Redesigning a nanobody against a bacterial KTSC domain-containing protein

The surface our nanobody covers, on a bacterial KTSC domain-containing protein, has two main parts: a strand near the start of the chain and one face of a helix. Every structure and every change in binding we consider is a prediction, with no measurement behind it.

Here is the target: MTIEWINVRSSAIRKIGYDSSSSRMYIDFEDSDPYYTYCGVPQDVFSAFVTAQSVGSHYHQYIKDRYDC

And here is the starting nanobody: QVQLQESGGGLVQAGGSLKLSCTASGLLSSIMAIGWFRQIARKKREFVASIPSVGSTTNYLDSVKGRFIISRDDAKNTLYLQMNSLKPEDTAVYYCAAWVLVRVYDSYDLELYWGQGTQVTVSS

Folding the sequences together gives this model.
């Protein structure tokens, strides 16, 4: 398991991790302790997320409730 | 350690077309996405279009959707922006930009690397 962690600029999210071998994504939210795990995330979905102009808005529109394990 | 070189700018009449090119060199494996921004005179740079290094999900500024087409040629490490139905308000300096992974201890920062820009002028 090799997680690629990317630090992001967001008031809500500190960093986003991705493991391409398992298509798992991990979100470290500013106001919570352990990171959340998401499953079945294609790499282009992860890439669009971390390069979004607003990472927080992108999460709510495209990620939240869509990739629950 | 990523270098970007734009070309293809110029003067065109309203309704016309231009195709911009951007050749990338250096540590290409560190690029997550590549795209175009533009700077209208005395304004902040604004996002225009992007395409990821892996996958095919393109993103566009709403005002250019249907008129501009971003594409890439992986064999040439070249990004293109086909600009159709150009309007005077598209007049700007267009910059190629890459979202580059930079290692920071046990994680990565995502930084934008810029080309030098190419002028596009659309006359009415």
């Amino acid at each position: 398991m090799t997680i690629e962690w990317i630090n992001v600029r967001s008031s809500a999210i500190r960093k986003i991790g991705y493991d391409s071998s398992s298509s798992r994504m991990y979100i470290d939210f500013e106001d919570s302790d352990p990171y959340y795990t998401y499953c079945g995330v294609p790499q282009d979905v992860f890439s669009a997320f971390v390069t979004a102009q607003s990472v927080g808005s992108h999460y709510h529109q495209y990620i939240k409730d869509r990739y629950d394990c | 350690q990523v270098q970007l070189q734009e070309s293809g700018g110029g003067l065109v009449q309203a309704g016309g077309s231009l195709k911009l090119s951007c050749t990338a060199s250096g540590l290409l494996s560190s690029i997550m996405a590549i795209g175009w921004f533009r700077q209208i005179a005395r304004k902040k740079r604004e996002f225009v279009a992007s395409i990821p290094s892996v996958g095919s999900t393109t993103n566009y500024l709403d005002s250019v959707k249907g008129r501009f087409i971003i594409s890439r040629d992986d064999a040439k490490n070249t990004l293109y922006l086909q600009m159709n139905s150009l309007k005077p308000e598209d007049t700007a300096v267009y910059y190629c930009a890459a979202w580059v992974l930079v290692r920071v201890y046990d994680s990565y920062d995502l930084e934008l690397y810029w080309g030098q820009g190419t002028q596009v002028t659309v006359s009415s």

We number each chain sequentially, without an antibody scheme. The nanobody's CDR3 runs along the target strand, Glu4 to Asn7, and its Leu110 reaches the helix, Gln43 to Thr51. CDR1 and CDR2 also rest on that helix. Each step mutates the best design so far, our baseline. Mutated residues are always the nanobody's, and the residues they touch are the target's.

1. We begin with Leu101Tyr and Tyr108Ala in CDR3. Leu101 rests on Ile6, while Tyr108 touches Glu4 and pairs its backbone with Trp5 and Asn7. The variant ranks lower. Tyr101 adds a hydrogen bond to Glu4, and Ala108 keeps the pairing but leaves Glu4. The lost ring may matter, though either mutation could be responsible.

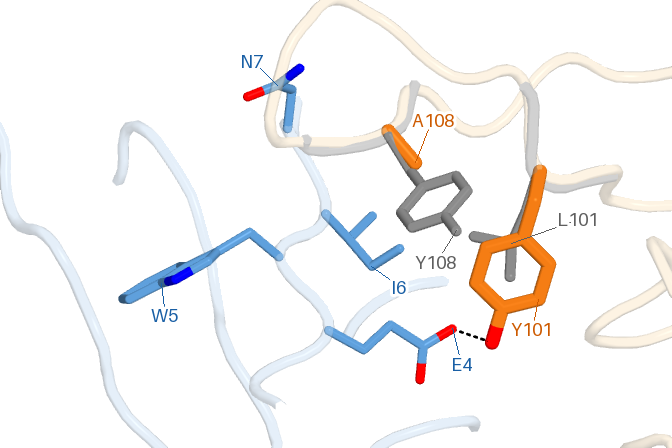
Tyr108Ala and Leu101Tyr, with old side chains gray, new ones orange, and target residues Glu4 to Asn7 blue. Throughout, dashed lines are the polar contacts of just the one model drawn; the description keeps to bonds found in a majority of the models.

2. Now take Thr57Tyr, Leu101Tyr and Ser107Leu. Thr57, in CDR2, hydrogen-bonds to Asp44; Leu101 touches Ile6; and Ser107, in CDR3, lies against Trp5 and hydrogen-bonds to Asn7. Together they are predicted to be harmful. Both tyrosines gain contacts, but Asn7 loses hydrogen bonds from position 107 and the Tyr108 backbone, which may outweigh those gains.

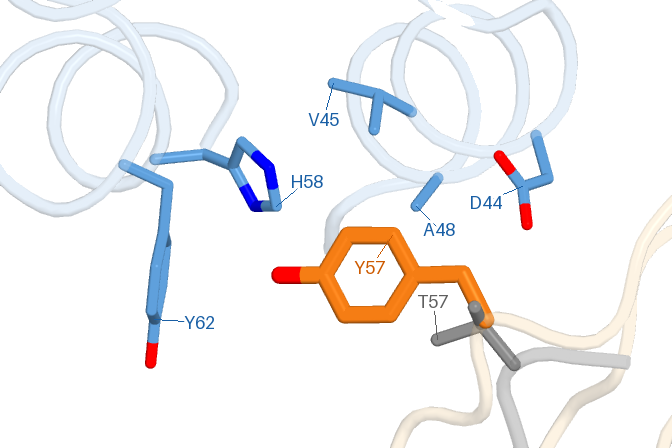
Thr57Tyr beside target residues Asp44, Val45 and Ala48.

3. Ser30Thr, Ser53Ala and Ser107Thr come together. Ser30 in CDR1 and Ser53 in CDR2 make no lasting contact, while Ser107 meets Trp5 and Asn7. This design ranks higher, and all three mutations enter the baseline. Thr107 keeps serine's contacts and the other two gain none, so the contacts leave the improvement unexplained.

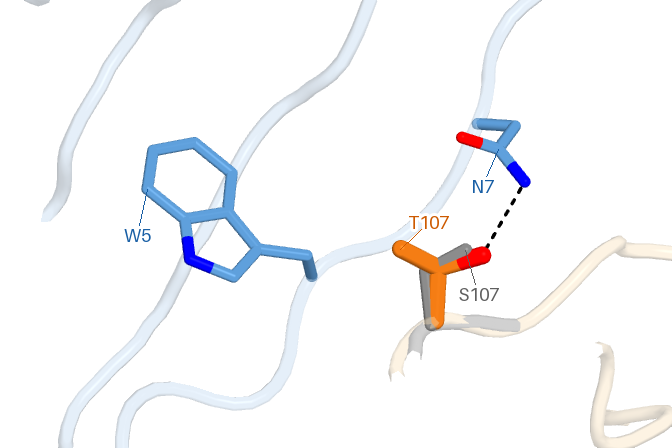
Ser107Thr with the target's Trp5 and Asn7.

4. Next are Ala33Tyr in CDR1 and Ser56His in CDR2. Ala33 sits against Thr51, and Ser56 only grazes Asp44. The pair ranks far lower, and the nanobody can no longer be placed reliably. Perhaps tyrosine is too bulky so near the helix, but we cannot separate its effect from the histidine's.

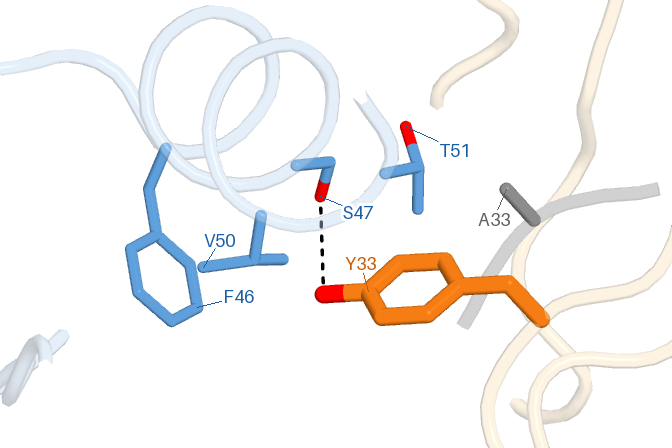
Ala33Tyr with target residues Phe46, Ser47, Val50 and Thr51.

5. We combine Gly55Ser, Leu101Tyr and Leu110Asp. Gly55, in CDR2, brushes Asp44, Leu101 touches Ile6, and Leu110 nestles against Ile6 and Val50. The set is predicted to be very harmful. No dependable complex emerges. A charge facing two hydrophobic side chains is a plausible cause, though the other mutations may contribute.

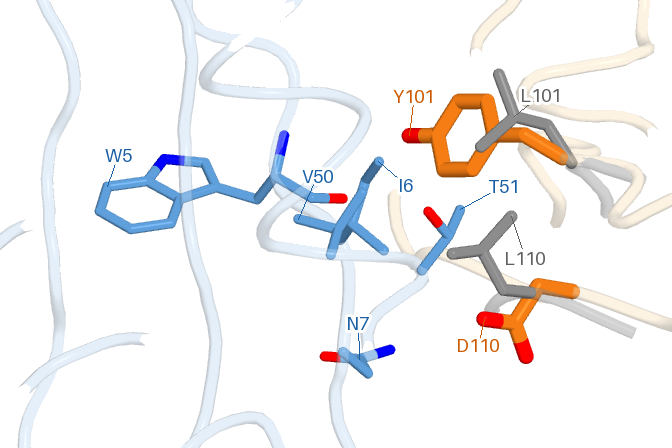
Leu110Asp and Leu101Tyr, overlaid on the earlier design's pose, near target residues Ile6, Val50 and Thr51.

6. Consider Thr57Val with Tyr108Phe, each giving up a hydroxyl. Thr57 hydrogen-bonds to Asp44, and Tyr108 pairs with Trp5 and Asn7. The change is predicted to be harmless, ranking about level, so the baseline stays. Val57 lies against Asp44 and Ala48, while Phe108 keeps the pairing and touches Glu4. Neither hydroxyl appears essential.

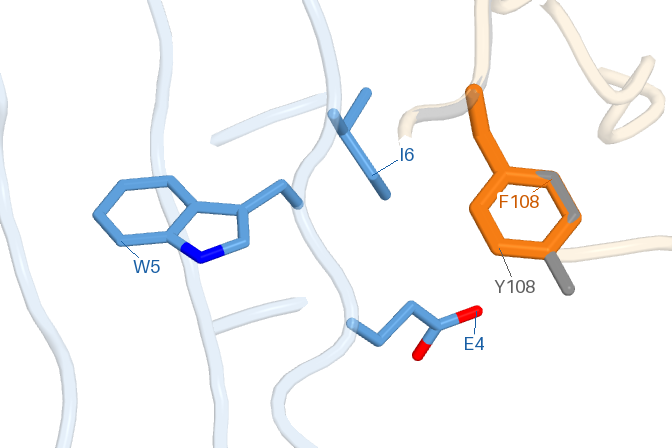
Tyr108Phe alongside the target's Glu4, Trp5 and Ile6.

7. Thr57Val returns with Tyr108Thr, starting from the same bonds to Asp44 and the strand. This variant ranks far lower and yields no trustworthy structure. It differs from the previous variant only at 108, so threonine in place of phenylalanine makes the difference. Possibly a ring helps hold CDR3 against the strand.

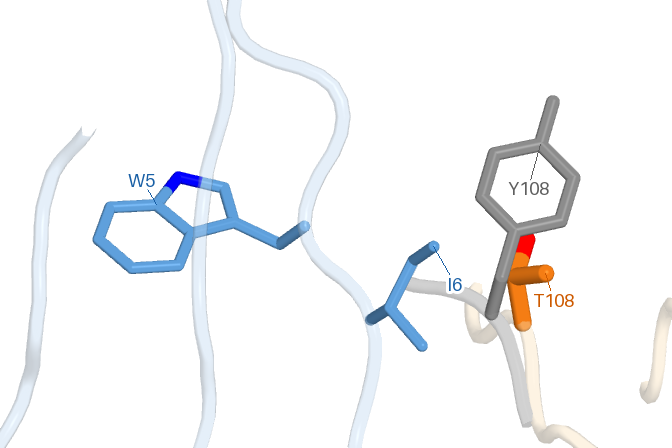
Tyr108Thr with target residues Trp5 and Ile6.

8. Here we have one mutation in CDR2, Pro52Thr, where proline makes only glancing contact with Asp44 and Ser47. It is predicted to be helpful, and we carry it forward. Thr52 settles against Ser47 and Ala48. A closer fit to these small helix residues is the likely reason, perhaps aided by a backbone freed from proline's ring.

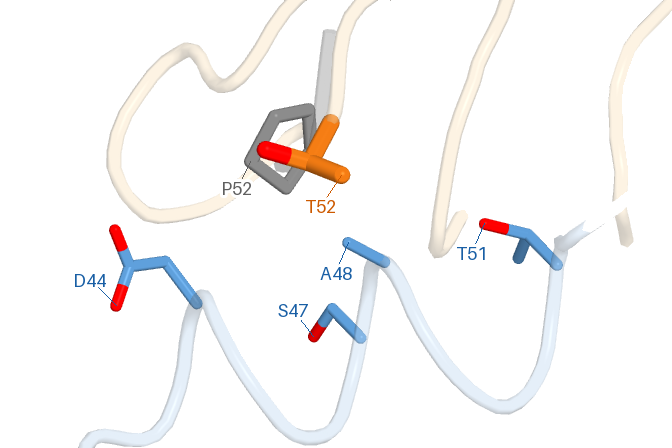
Pro52Thr facing the target's Asp44, Ser47, Ala48 and Thr51.

9. Tyr108Leu replaces the residue that touches Glu4 and pairs with Trp5 and Asn7. The result ranks lower. Leucine keeps those contacts and adds Ile6, and the nanobody's Arg103 gains a salt bridge to Glu4. However, its Met32 leaves Ile6 and its Thr57 loses the bond to Asp44. The aromatic ring may seat the whole nanobody in a way leucine does not.

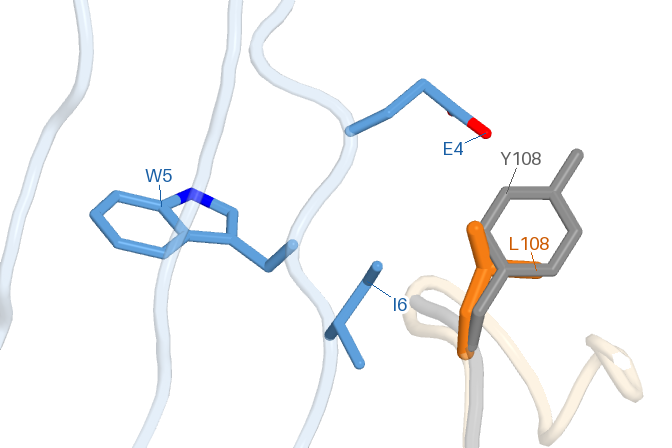
Tyr108Leu next to target residues Glu4, Trp5 and Ile6.

10. Thr57Asp and Asp109Glu alter two hydrogen-bonding residues: Thr57 reaches Asp44, and Asp109, in CDR3, reaches Asn7. The design ranks far lower than the baseline. Asp57 puts a negative charge beside the negative Asp44, and Glu109 touches Asn7 without the hydrogen bond. Both the repulsion and the lost bond could contribute.

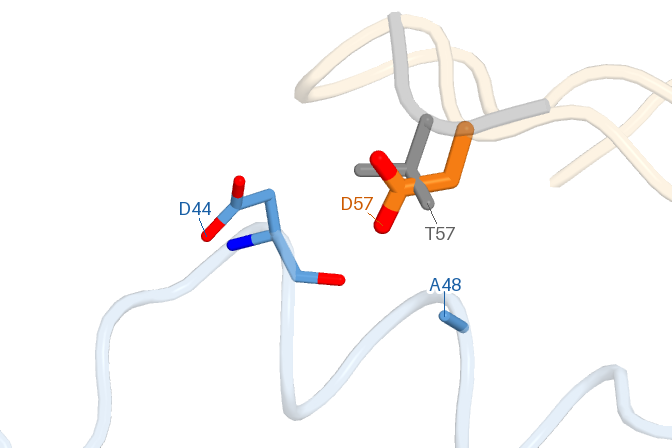
Thr57Asp with the target's Asp44 and Ala48.

11. At those same positions, bonded to Asp44 and Asn7, we try Thr57Ile and Asp109Asn. This pair ranks higher and joins the baseline. Ile57 trades its hydrogen bond for packing across Asp44, Val45 and Ala48, while Asn109 keeps the bond to Asn7 without a charge. Covering that partly hydrophobic patch may help, though neither mutation is tested alone.

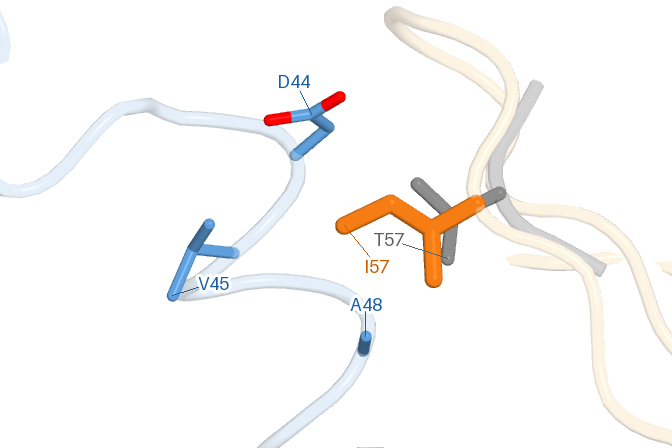
Thr57Ile beside target residues Asp44, Val45 and Ala48.

12. Back on the strand, we make Thr107Asn and Tyr108Phe. Both old residues engage Trp5 and Asn7, and Tyr108 also touches Glu4. The ranking hardly moves, and we keep the baseline. Their contacts all survive, with Phe108 adding Ile6, which suggests that a small polar residue and a ring suffice here.

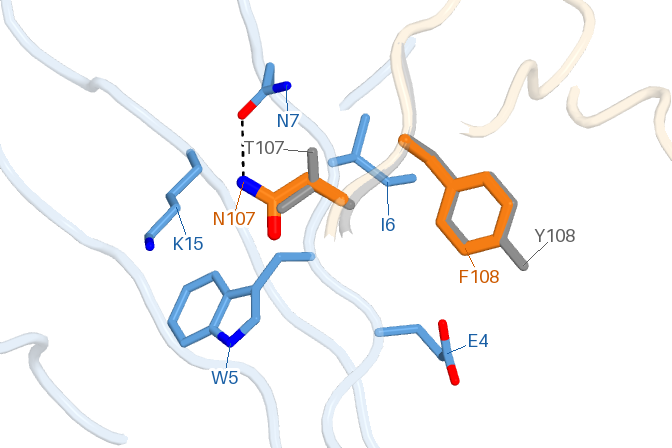
Tyr108Phe and Thr107Asn with the target's Glu4 to Asn7 and Lys15.

13. Tyr108Thr now comes alone, replacing the ring beside Glu4 where the backbone pairs with Trp5 and Asn7. It is predicted to be harmful. Thr108 retains only its backbone pairing with Asn7, and neighbouring Thr107 loses both Trp5 and Asn7. This supports the idea that the ring steadies this stretch of CDR3.

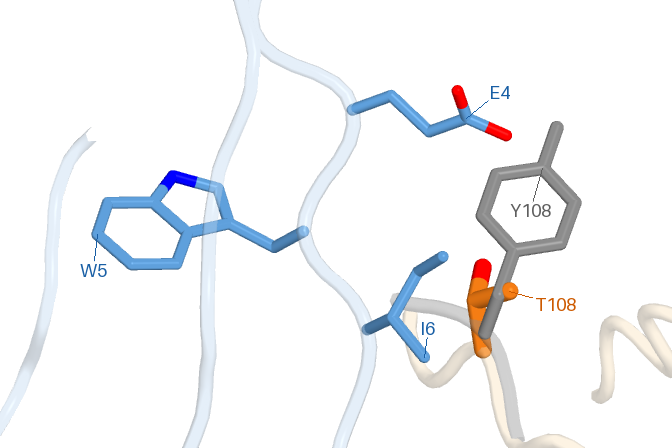
Tyr108Thr near target residues Glu4, Trp5 and Ile6.

14. We turn to Thr52Arg and Leu110Gln. Thr52 rests on Ser47 and Ala48, and Leu110 on Ile6, Val50 and Thr51. The combination ranks far lower, leaving no reliable arrangement to inspect. Arginine may crowd the helix, and polar glutamine may suit leucine's hydrophobic site poorly.

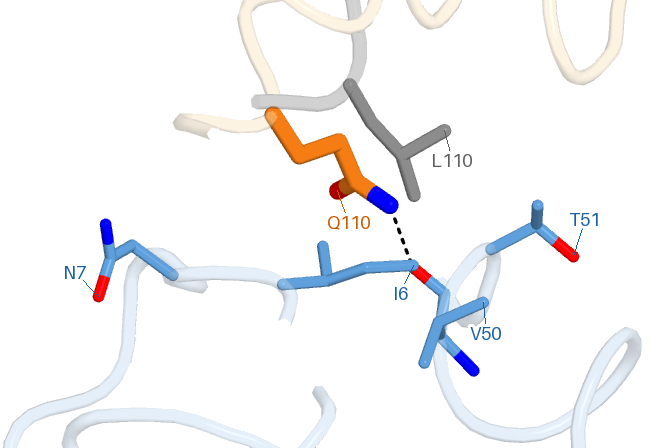
Leu110Gln among the target's Ile6, Asn7, Val50 and Thr51.

15. Leu110Phe, by itself, changes the residue lying against Ile6, Val50 and Thr51. It is predicted to be very harmful. Phenylalanine touches the same residues, so the contacts alone do not tell us why. Presumably shape matters here, and a broad, rigid ring fits less well between strand and helix.

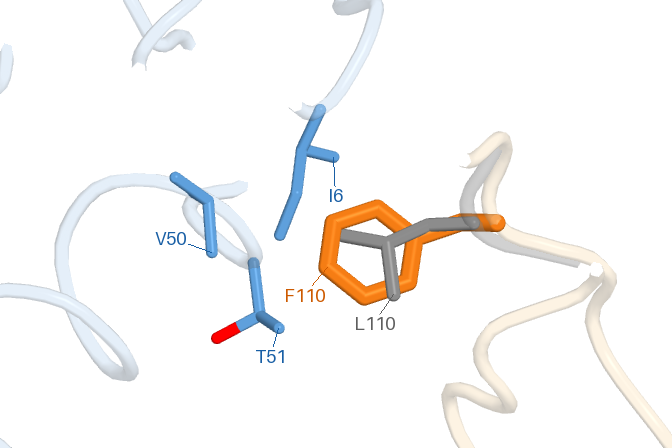
Leu110Phe with target residues Ile6, Val50 and Thr51.

16. Now take Thr52Asp and Asn109Ser. Thr52 touches Ser47 and Ala48, and Asn109 hydrogen-bonds to Asn7. The variant ranks far lower, and its position on the target is uncertain. Aspartate may be repelled by the target's nearby Asp44, and serine may be too short to reach Asn7.

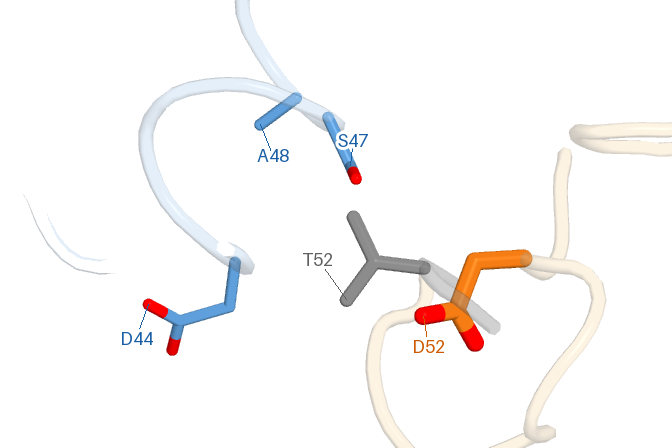
Thr52Asp facing the target's Asp44, Ser47 and Ala48.

Our best design is therefore the one from step 11, which ranks far higher than the start and has a confidently predicted interface. It carries Ser30Thr, Pro52Thr, Ser53Ala, Thr57Ile, Ser107Thr and Asp109Asn.

Its sequence is: QVQLQESGGGLVQAGGSLKLSCTASGLLSTIMAIGWFRQIARKKREFVASITAVGSITNYLDSVKGRFIISRDDAKNTLYLQMNSLKPEDTAVYYCAAWVLVRVYDTYNLELYWGQGTQVTVSS

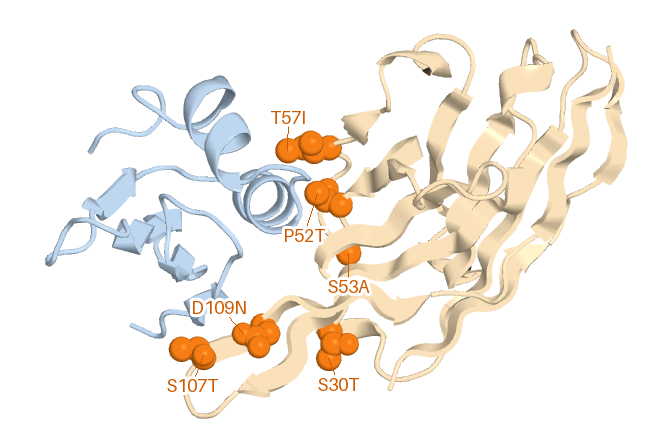
The final complex, with the target pale blue, the nanobody pale orange, and side chains that differ from the start as orange spheres.

So what does this target want from a binder? Along the strand, the predictions favor CDR3 backbone pairing with the target's Trp5 and Asn7, an aromatic residue at nanobody position 108, and compact polar residues at 107 and 109 that hydrogen-bond to Asn7. Between strand and helix they favor leucine at 110. On the helix they favor threonine at 52 and, less certainly, isoleucine at 57.

They argue against losing the ring at 108 or adding one at 110. On the weaker evidence of combined mutations, they also discourage tyrosine at 33 or 101, polar or charged residues at 110, arginine at 52, and acidic residues at 52 or 57, near the target's Asp44.